The target is a winged helix-turn-helix transcriptional regulator from Methanomassiliicoccales, and the sequence used may be just one domain of it.

Target sequence: MAVEGNGGPGEGNCSLPKEVADGLRDAGGREGLLSRIPDKDTLKAISDRHQALSDPVRLQIVHLLGASELCPCVLKDLTGLTDSKLSYHLSILEKAKLTEWRQNKNWRVYRLTDLGRSYLDGMII

Starting binder, an 89-residue minibinder: HHELDEEEFAELREEIYEEVLEKGRELLEIMKEDNRQGGANLDEEEMLEMFYSNIQNLIHNHFQRRGLDVEDPEEIERMAQEILDEVLQ

The predicted pose of the binder on its target:
Amino acid sequence: MAVEGNGGPGEGNCSLPKEVADGLRDAGGREGLLSRIPDKDTLKAISDRHQALSDPVRLQIVHLLGASELCPCVLKDLTGLTDSKLSYHLSILEKAKLTEWRQNKNWRVYRLTDLGRSYLDGMII
Amino acid sequence: HHELDEEEFAELREEIYEEVLEKGRELLEIMKEDNRQGGANLDEEEMLEMFYSNIQNLIHNHFQRRGLDVEDPEEIERMAQEILDEVLQ
């Protein structure tokens, strides 16, 4: 049953089957359903992860990092990217929390995060 | 040898600055094109933060290619800020 109405199922601009109306009421109505939505920051994070993986070049980078930690110079050589394109792709993956780096003298050594590993391992090829 | 005297560092800094400035202009065009096509969907603040971070990465890469160790991380930040200011003027 939709939240608020002048009678049974079908509040608003439609009627509902009994099973749907019962399920809506059992879920706590409109407020109950809305409370199941993750907060805005969580939804943004999930969206950013999927957007980061929606690019063949970034998929290539993720697969490479799944096999070994790598520096940008090696990643550039393996991908054939320009410095600027590689840096941009890596920053998108980092913003999405899929990759990270640590400093080793002047080298930045990139690797998958635990989250990035989970996404790589879950990919259906 | 990875240590530099003051004059050698100034020459290297200028060389890296000019190289990264050129790459930074290319980077900005890449970011604008991707955002126009709905790629990363960054707002202005996010674009500036990501641009700044990318410039820092490019500076690190240029030192790395030369086998040099940057002792002062604030110098990287100063170079990146100078480049950001010049590209966005």

The site centers on the target's helix from D83 to K95, with Q51 to one side and N106, W107 and R108 to the other. Nothing here is measured in a lab: the structures are predicted, and each effect is called from a computed score of the interface. Each mutant is compared with the template, the best design so far. Changes always refer to the binder.

## Mutant 1: L68R, D69P

These loop residues both meet target N106, L68 through a backbone hydrogen bond and D69 by packing. The calculation finds little difference, so the template stays. P69 still rests on N106, while R68 has no lasting contact, suggesting that the backbone bond is dispensable.

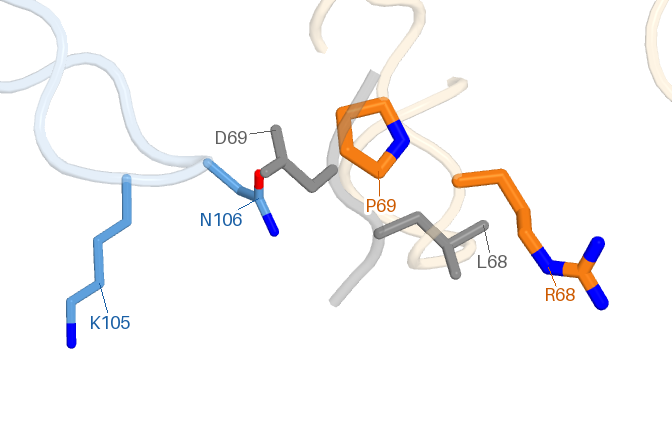
L68R and D69P beside target K105 and N106, with old side chains gray, new ones orange and target residues blue. Dashes in these pictures mark polar contacts in a single prediction; the discussion ignores those that don't recur across predictions.

## Mutant 2: L27T

L27, in the first helix, lies against target Y88. The mutant is far inferior by the score and is dropped. It cannot be placed reliably on the target. Threonine is shorter, more polar and less suited to helices, so it probably fails to supply the hydrophobic surface that the tyrosine ring needs.

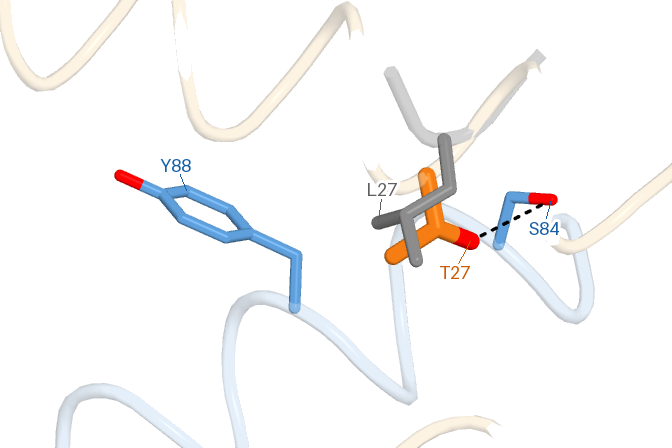
L27T with target S84 and Y88.

## Mutant 3: L68Y

Tyrosine replaces the loop leucine whose backbone bonds to target N106. Predicted binding is about the same, and L68 stays. Y68 finds no steady partner, so this side chain seems to matter little.

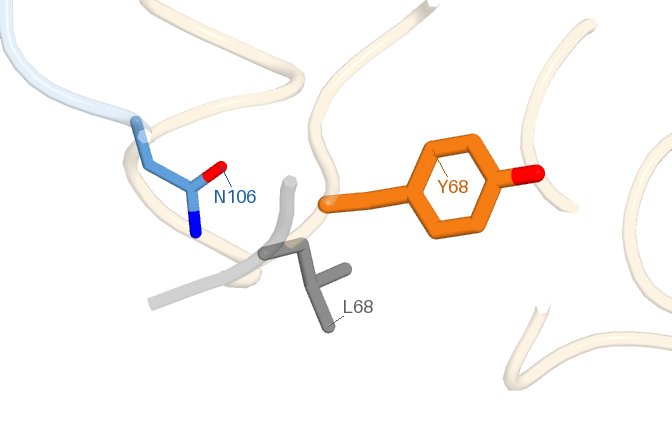
L68Y with target N106.

## Mutant 4: D34R, E46K

D34, in the first helix, hydrogen-bonds to and presses against target Y88. E46, in the second, forms a salt bridge with target K95. The calculation heavily disfavors the pair, and neither is kept. No dependable binding mode emerges. Losing the bond to Y88 or placing a positive charge by K95 could each be responsible.

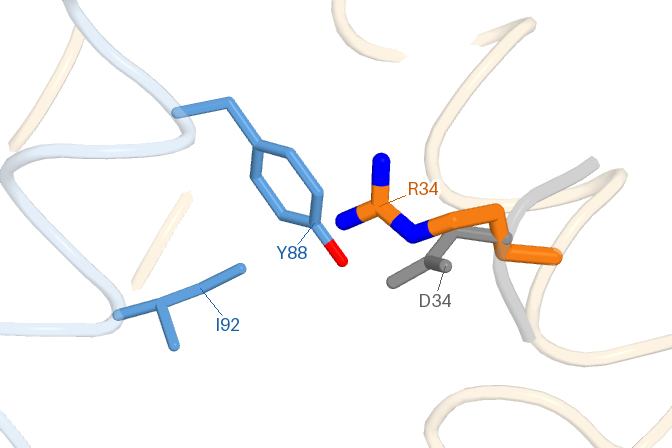
D34R with target Y88 and I92, the mutant overlaid on the template's pose.

## Mutant 5: M31W, A40S, M50L, Q64Y

M31, in the first helix, touches target Y88, and loop residue A40 grazes Q51 and Y88. In the second helix, M50 spans target Y88, S91, I92 and K95, while Q64 leans on W107. This mutant underperforms badly in silico and is discarded. Its placement is uncertain. Tryptophan may crowd Y88, but any of the changes could contribute.

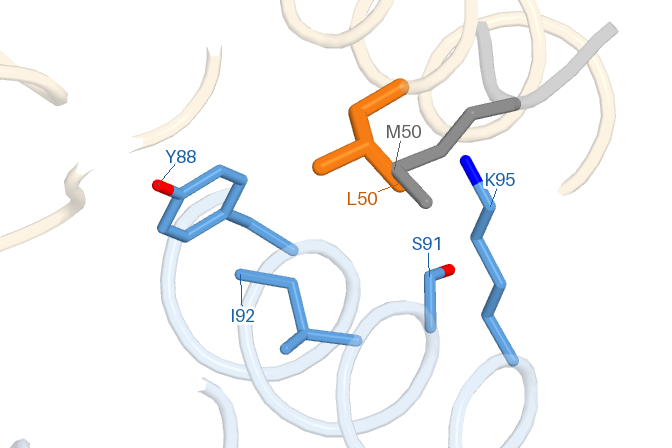
M50L with target Y88, S91, I92 and K95.

## Mutant 6: H60F, R65E

In the second helix, H60 lies on target R108 and hydrogen-bonds to it. R65 pairs with target D83 but sits near the similarly charged K76. Predicted binding is stronger, and this becomes the template.

F60 spreads over target Q103, N106 and R108, plausibly because an aromatic face suits their flat side-chain groups. E65 removes the repulsion with K76 but introduces one with D83. That makes F60 the easier explanation, though neither change is tested alone.

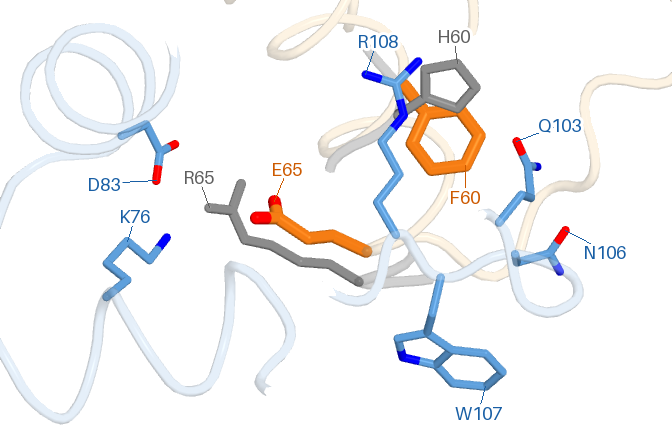
H60F and R65E with target K76, D83, Q103, N106, W107 and R108.

## Mutant 7: A40I

In the current template, A40 contacts target I92 from the loop between the helices. The mutant is superior by the score, so I40 is carried forward. It keeps I92 and reaches Q51, although binder E46 no longer lies against K95. The larger hydrophobic side chain likely fills space that alanine leaves open.

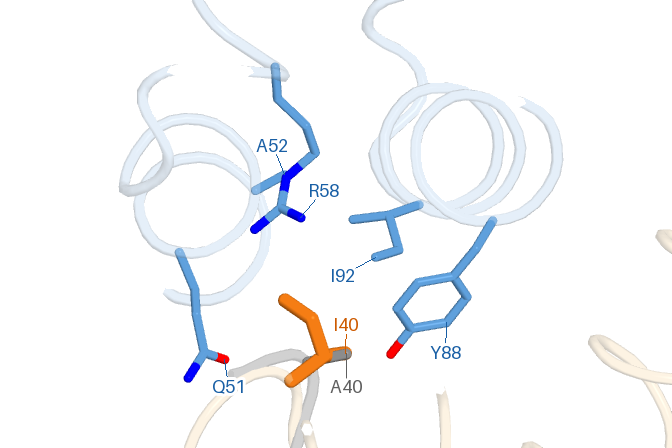
A40I with target Q51, A52, R58, Y88 and I92.

## Mutant 8: M31A, G39A, N54G, V70I

M31 rests on target Y88, and the backbone of loop residue G39 bonds to Q51. N54, in the second helix, hydrogen-bonds to target S87, S91 and the backbone of Y88. V70, in a loop, has no regular partner. The calculation favors the combination, and it becomes the template.

A31 still touches Y88, and G54 bonds to S87 through its backbone. A39 brushes Q51 and R58, and I70 brushes N106. Elsewhere, binder E26 gains a hydrogen bond to S84, L27 reaches S87 and G38 bonds to Q51, while I40 loses Q51 and M50 loses Y88 and K95. Smaller residues at 31 and 54 may let the helices settle closer, but the credit cannot be divided.

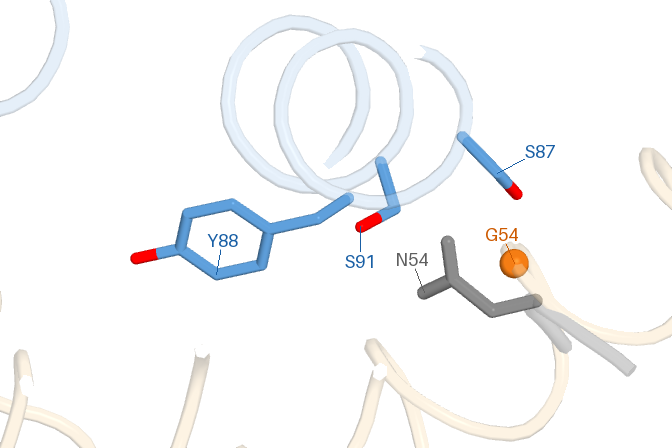
N54G with target S87, Y88 and S91.

## Mutant 9: N57I

N57, in the second helix, now hydrogen-bonds to target S87 and Y110. The two designs perform about equally in silico, and N57 remains. I57 sits against S87 and L90, so hydrophobic contact apparently offsets the lost bonds.

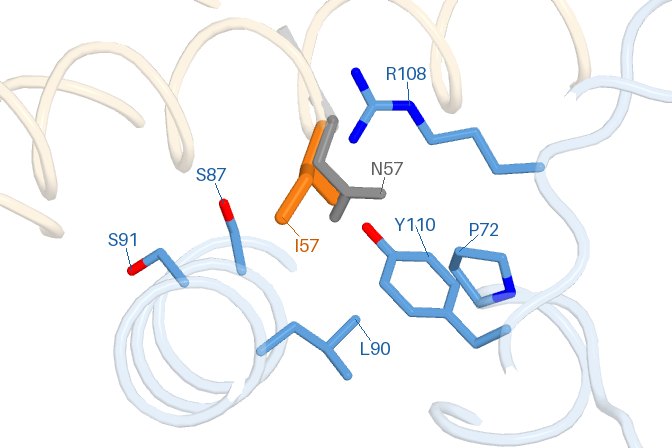
N57I with target P72, S87, L90, S91, R108 and Y110.

## Mutant 10: A31F, D34V, E46W, G54N

A31 and D34 both contact target Y88, D34 with a hydrogen bond. E46 bridges to target K95, near the like-charged D48, and the backbone of G54 bonds to S87. Predicted binding is much weaker, leaving the template in place. The model settles on no trustworthy arrangement. As in mutants 4 and 5, bulk at 31 and the loss of D34 or E46 are suspects. Asparagine at 54 is tolerated in earlier templates, though it may fit this one less well.

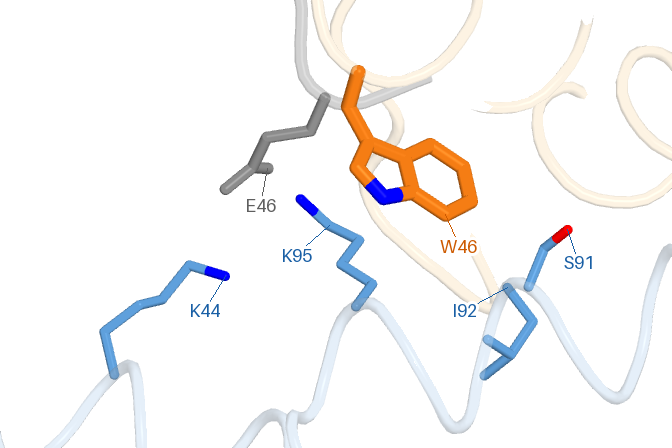
E46W with target K44, S91, I92 and K95.

## Mutant 11: L68V

Valine shortens loop residue L68, whose backbone bonds to target N106. The score is essentially level, and the change is not adopted. V68 keeps that bond, and binder M50 gains a backbone bond to S91. Again, the side chain at 68 looks unimportant.

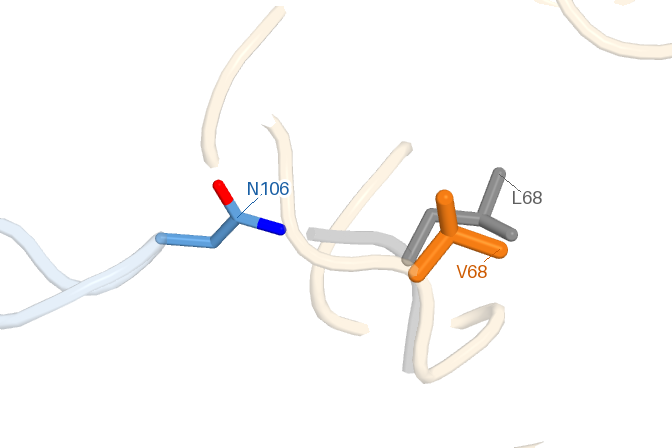
L68V with target N106.

## Mutant 12: A31D, A39G, Q56F, Q64R

A31 touches target Y88, and A39 skims Q51 and R58. In the second helix, Q56 grazes target R108 and Q64 lies on W107. The result is far inferior by the score and is set aside.

D31 hydrogen-bonds to Y88, F56 reaches target W101, R64 stays on W107, and G39 has no stable contact. Binder M50 and N57 pick up Y88 and R108, but the G38–Q51, I40–Y88 and N57–Y110 contacts disappear. These shifts do not readily explain so large a drop, though burying a charge at 31 may be costly.

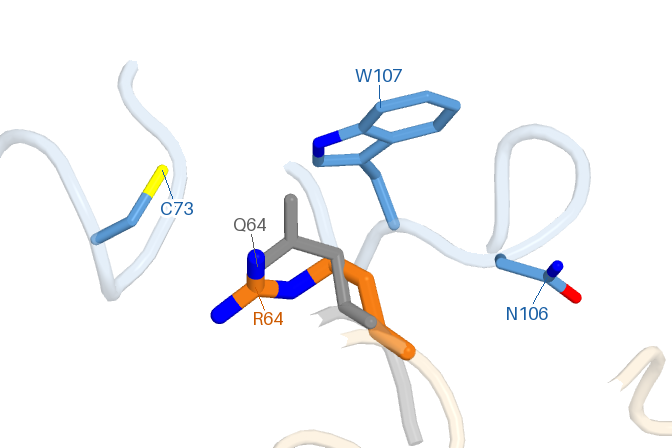
Q64R with target C73, N106 and W107.

## Mutant 13: K23N, N41K, S53H, L68H

K23, in the first helix, forms a salt bridge with target D83 and a backbone bond to S84. Loop residues N41 and L68 bond through their backbones to Q51 and N106, and S53, in the second helix, hydrogen-bonds to E94. The mutant underperforms in silico, so the template holds.

Those backbone bonds survive, but N23 loses D83 and H53 only brushes S91. Binder G38 also loses its bond to Q51, while M50 gains Y88 and E65 pairs with K76. The missing side-chain interactions at 23 and 53 are plausible causes.

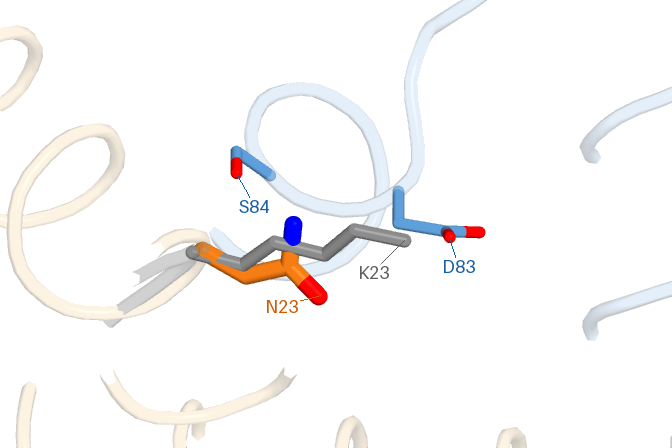
K23N with target D83 and S84.

## Mutant 14: L42M, F60E

Loop residue L42 makes slight contact with target I92, and F60 covers Q103 and R108. The pair is disfavored by the calculation and left behind. M42 reaches K95. E60 forms a salt bridge with R108 but gives up Q103, and binder N57 loses its bond to Y110. An exposed charge pair may be worth less here than aromatic coverage, although L42M could share the blame.

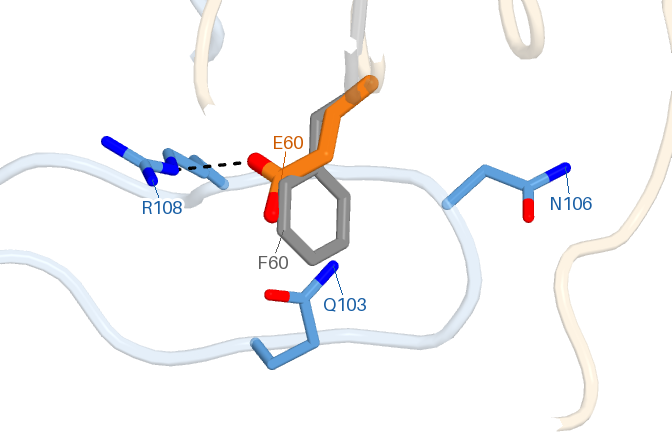
F60E with target Q103, N106 and R108.

## Mutant 15: K23E, E46Q

K23 and E46 form salt bridges with target D83 and K95, respectively. Predicted binding is weaker, and both original residues stay. E23 keeps its backbone bond to S84 but puts a negative charge beside D83, while Q46 touches K95 without pairing charges. Poorer charge matching is the likely reason.

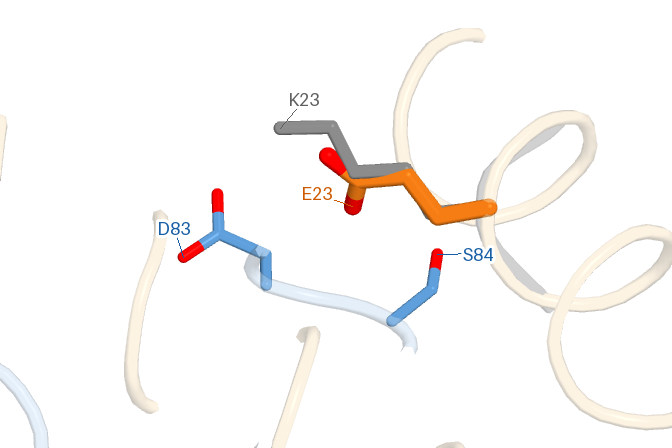
K23E with target D83 and S84.

## Mutant 16: N61M, D69E

N61, in the second helix, rests on target P72, and loop residue D69 hydrogen-bonds to N106. This mutant outperforms the template in silico and replaces it. M61 extends across P72 and D83, E69 only grazes K105 and N106, and binder N57 gains contact with R108. Methionine's long, flexible side chain probably fills this patch better, though its effect is not isolated.

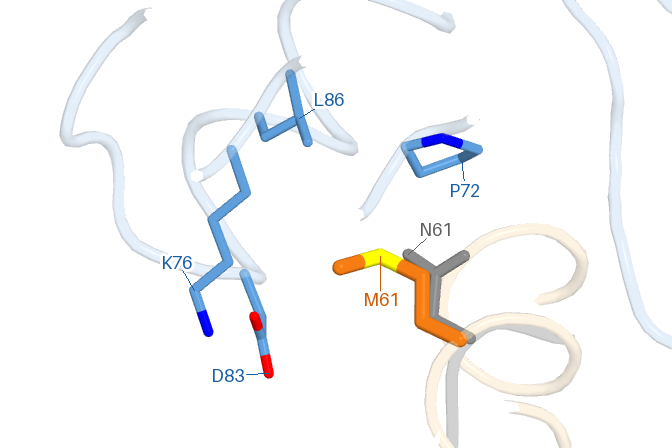
N61M with target P72, K76, D83 and L86.

## What the target wants

Mutant 16 is the best design overall, far superior to the start by the score, with a confidently predicted interface. It carries M31A, G39A, A40I, N54G, H60F, N61M, R65E, D69E and V70I.

Final sequence: HHELDEEEFAELREEIYEEVLEKGRELLEIAKEDNRQGAINLDEEEMLEMFYSGIQNLIFMHFQERGLEIEDPEEIERMAQEILDEVLQ

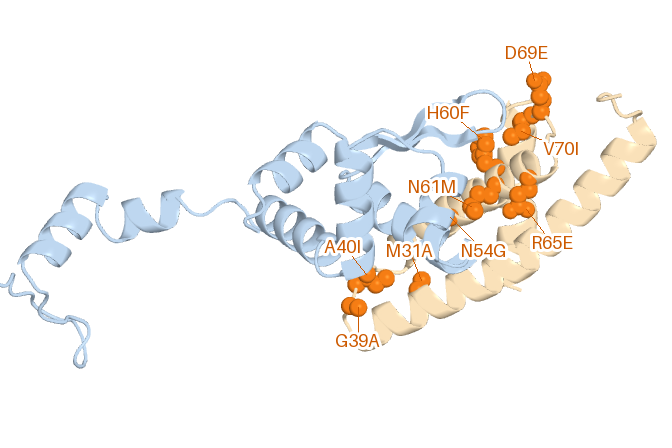
The final complex, with the target pale blue, the binder pale orange and side chains that differ from the start as orange spheres.

The predictions favor enclosing target Y88 with hydrophobic binder residues L27, I30, A31 and I40, plus a hydrogen bond from D34. Single changes give the clearest evidence: leucine over threonine at 27, and isoleucine over alanine at 40, beside target I92.

From combined changes, the predictions also favor small residues at 31 and 54, an aromatic at 60 against target Q103 and R108, and methionine at 61 over P72. Along the edges, they lean toward lysine at 23 near target D83, glutamate at 46 near K95 and serine at 53 for E94, although the final model lacks the K23 and E46 salt bridges. Position 57 accepts asparagine or isoleucine, and 68 tolerates varied side chains.

The computed results argue against aromatic bulk or charge at 31, replacing D34, reversing the charge at 23 or 46, and trading F60 for an acid. Each of these warnings rests on mutants with several changes, so all remain inferences.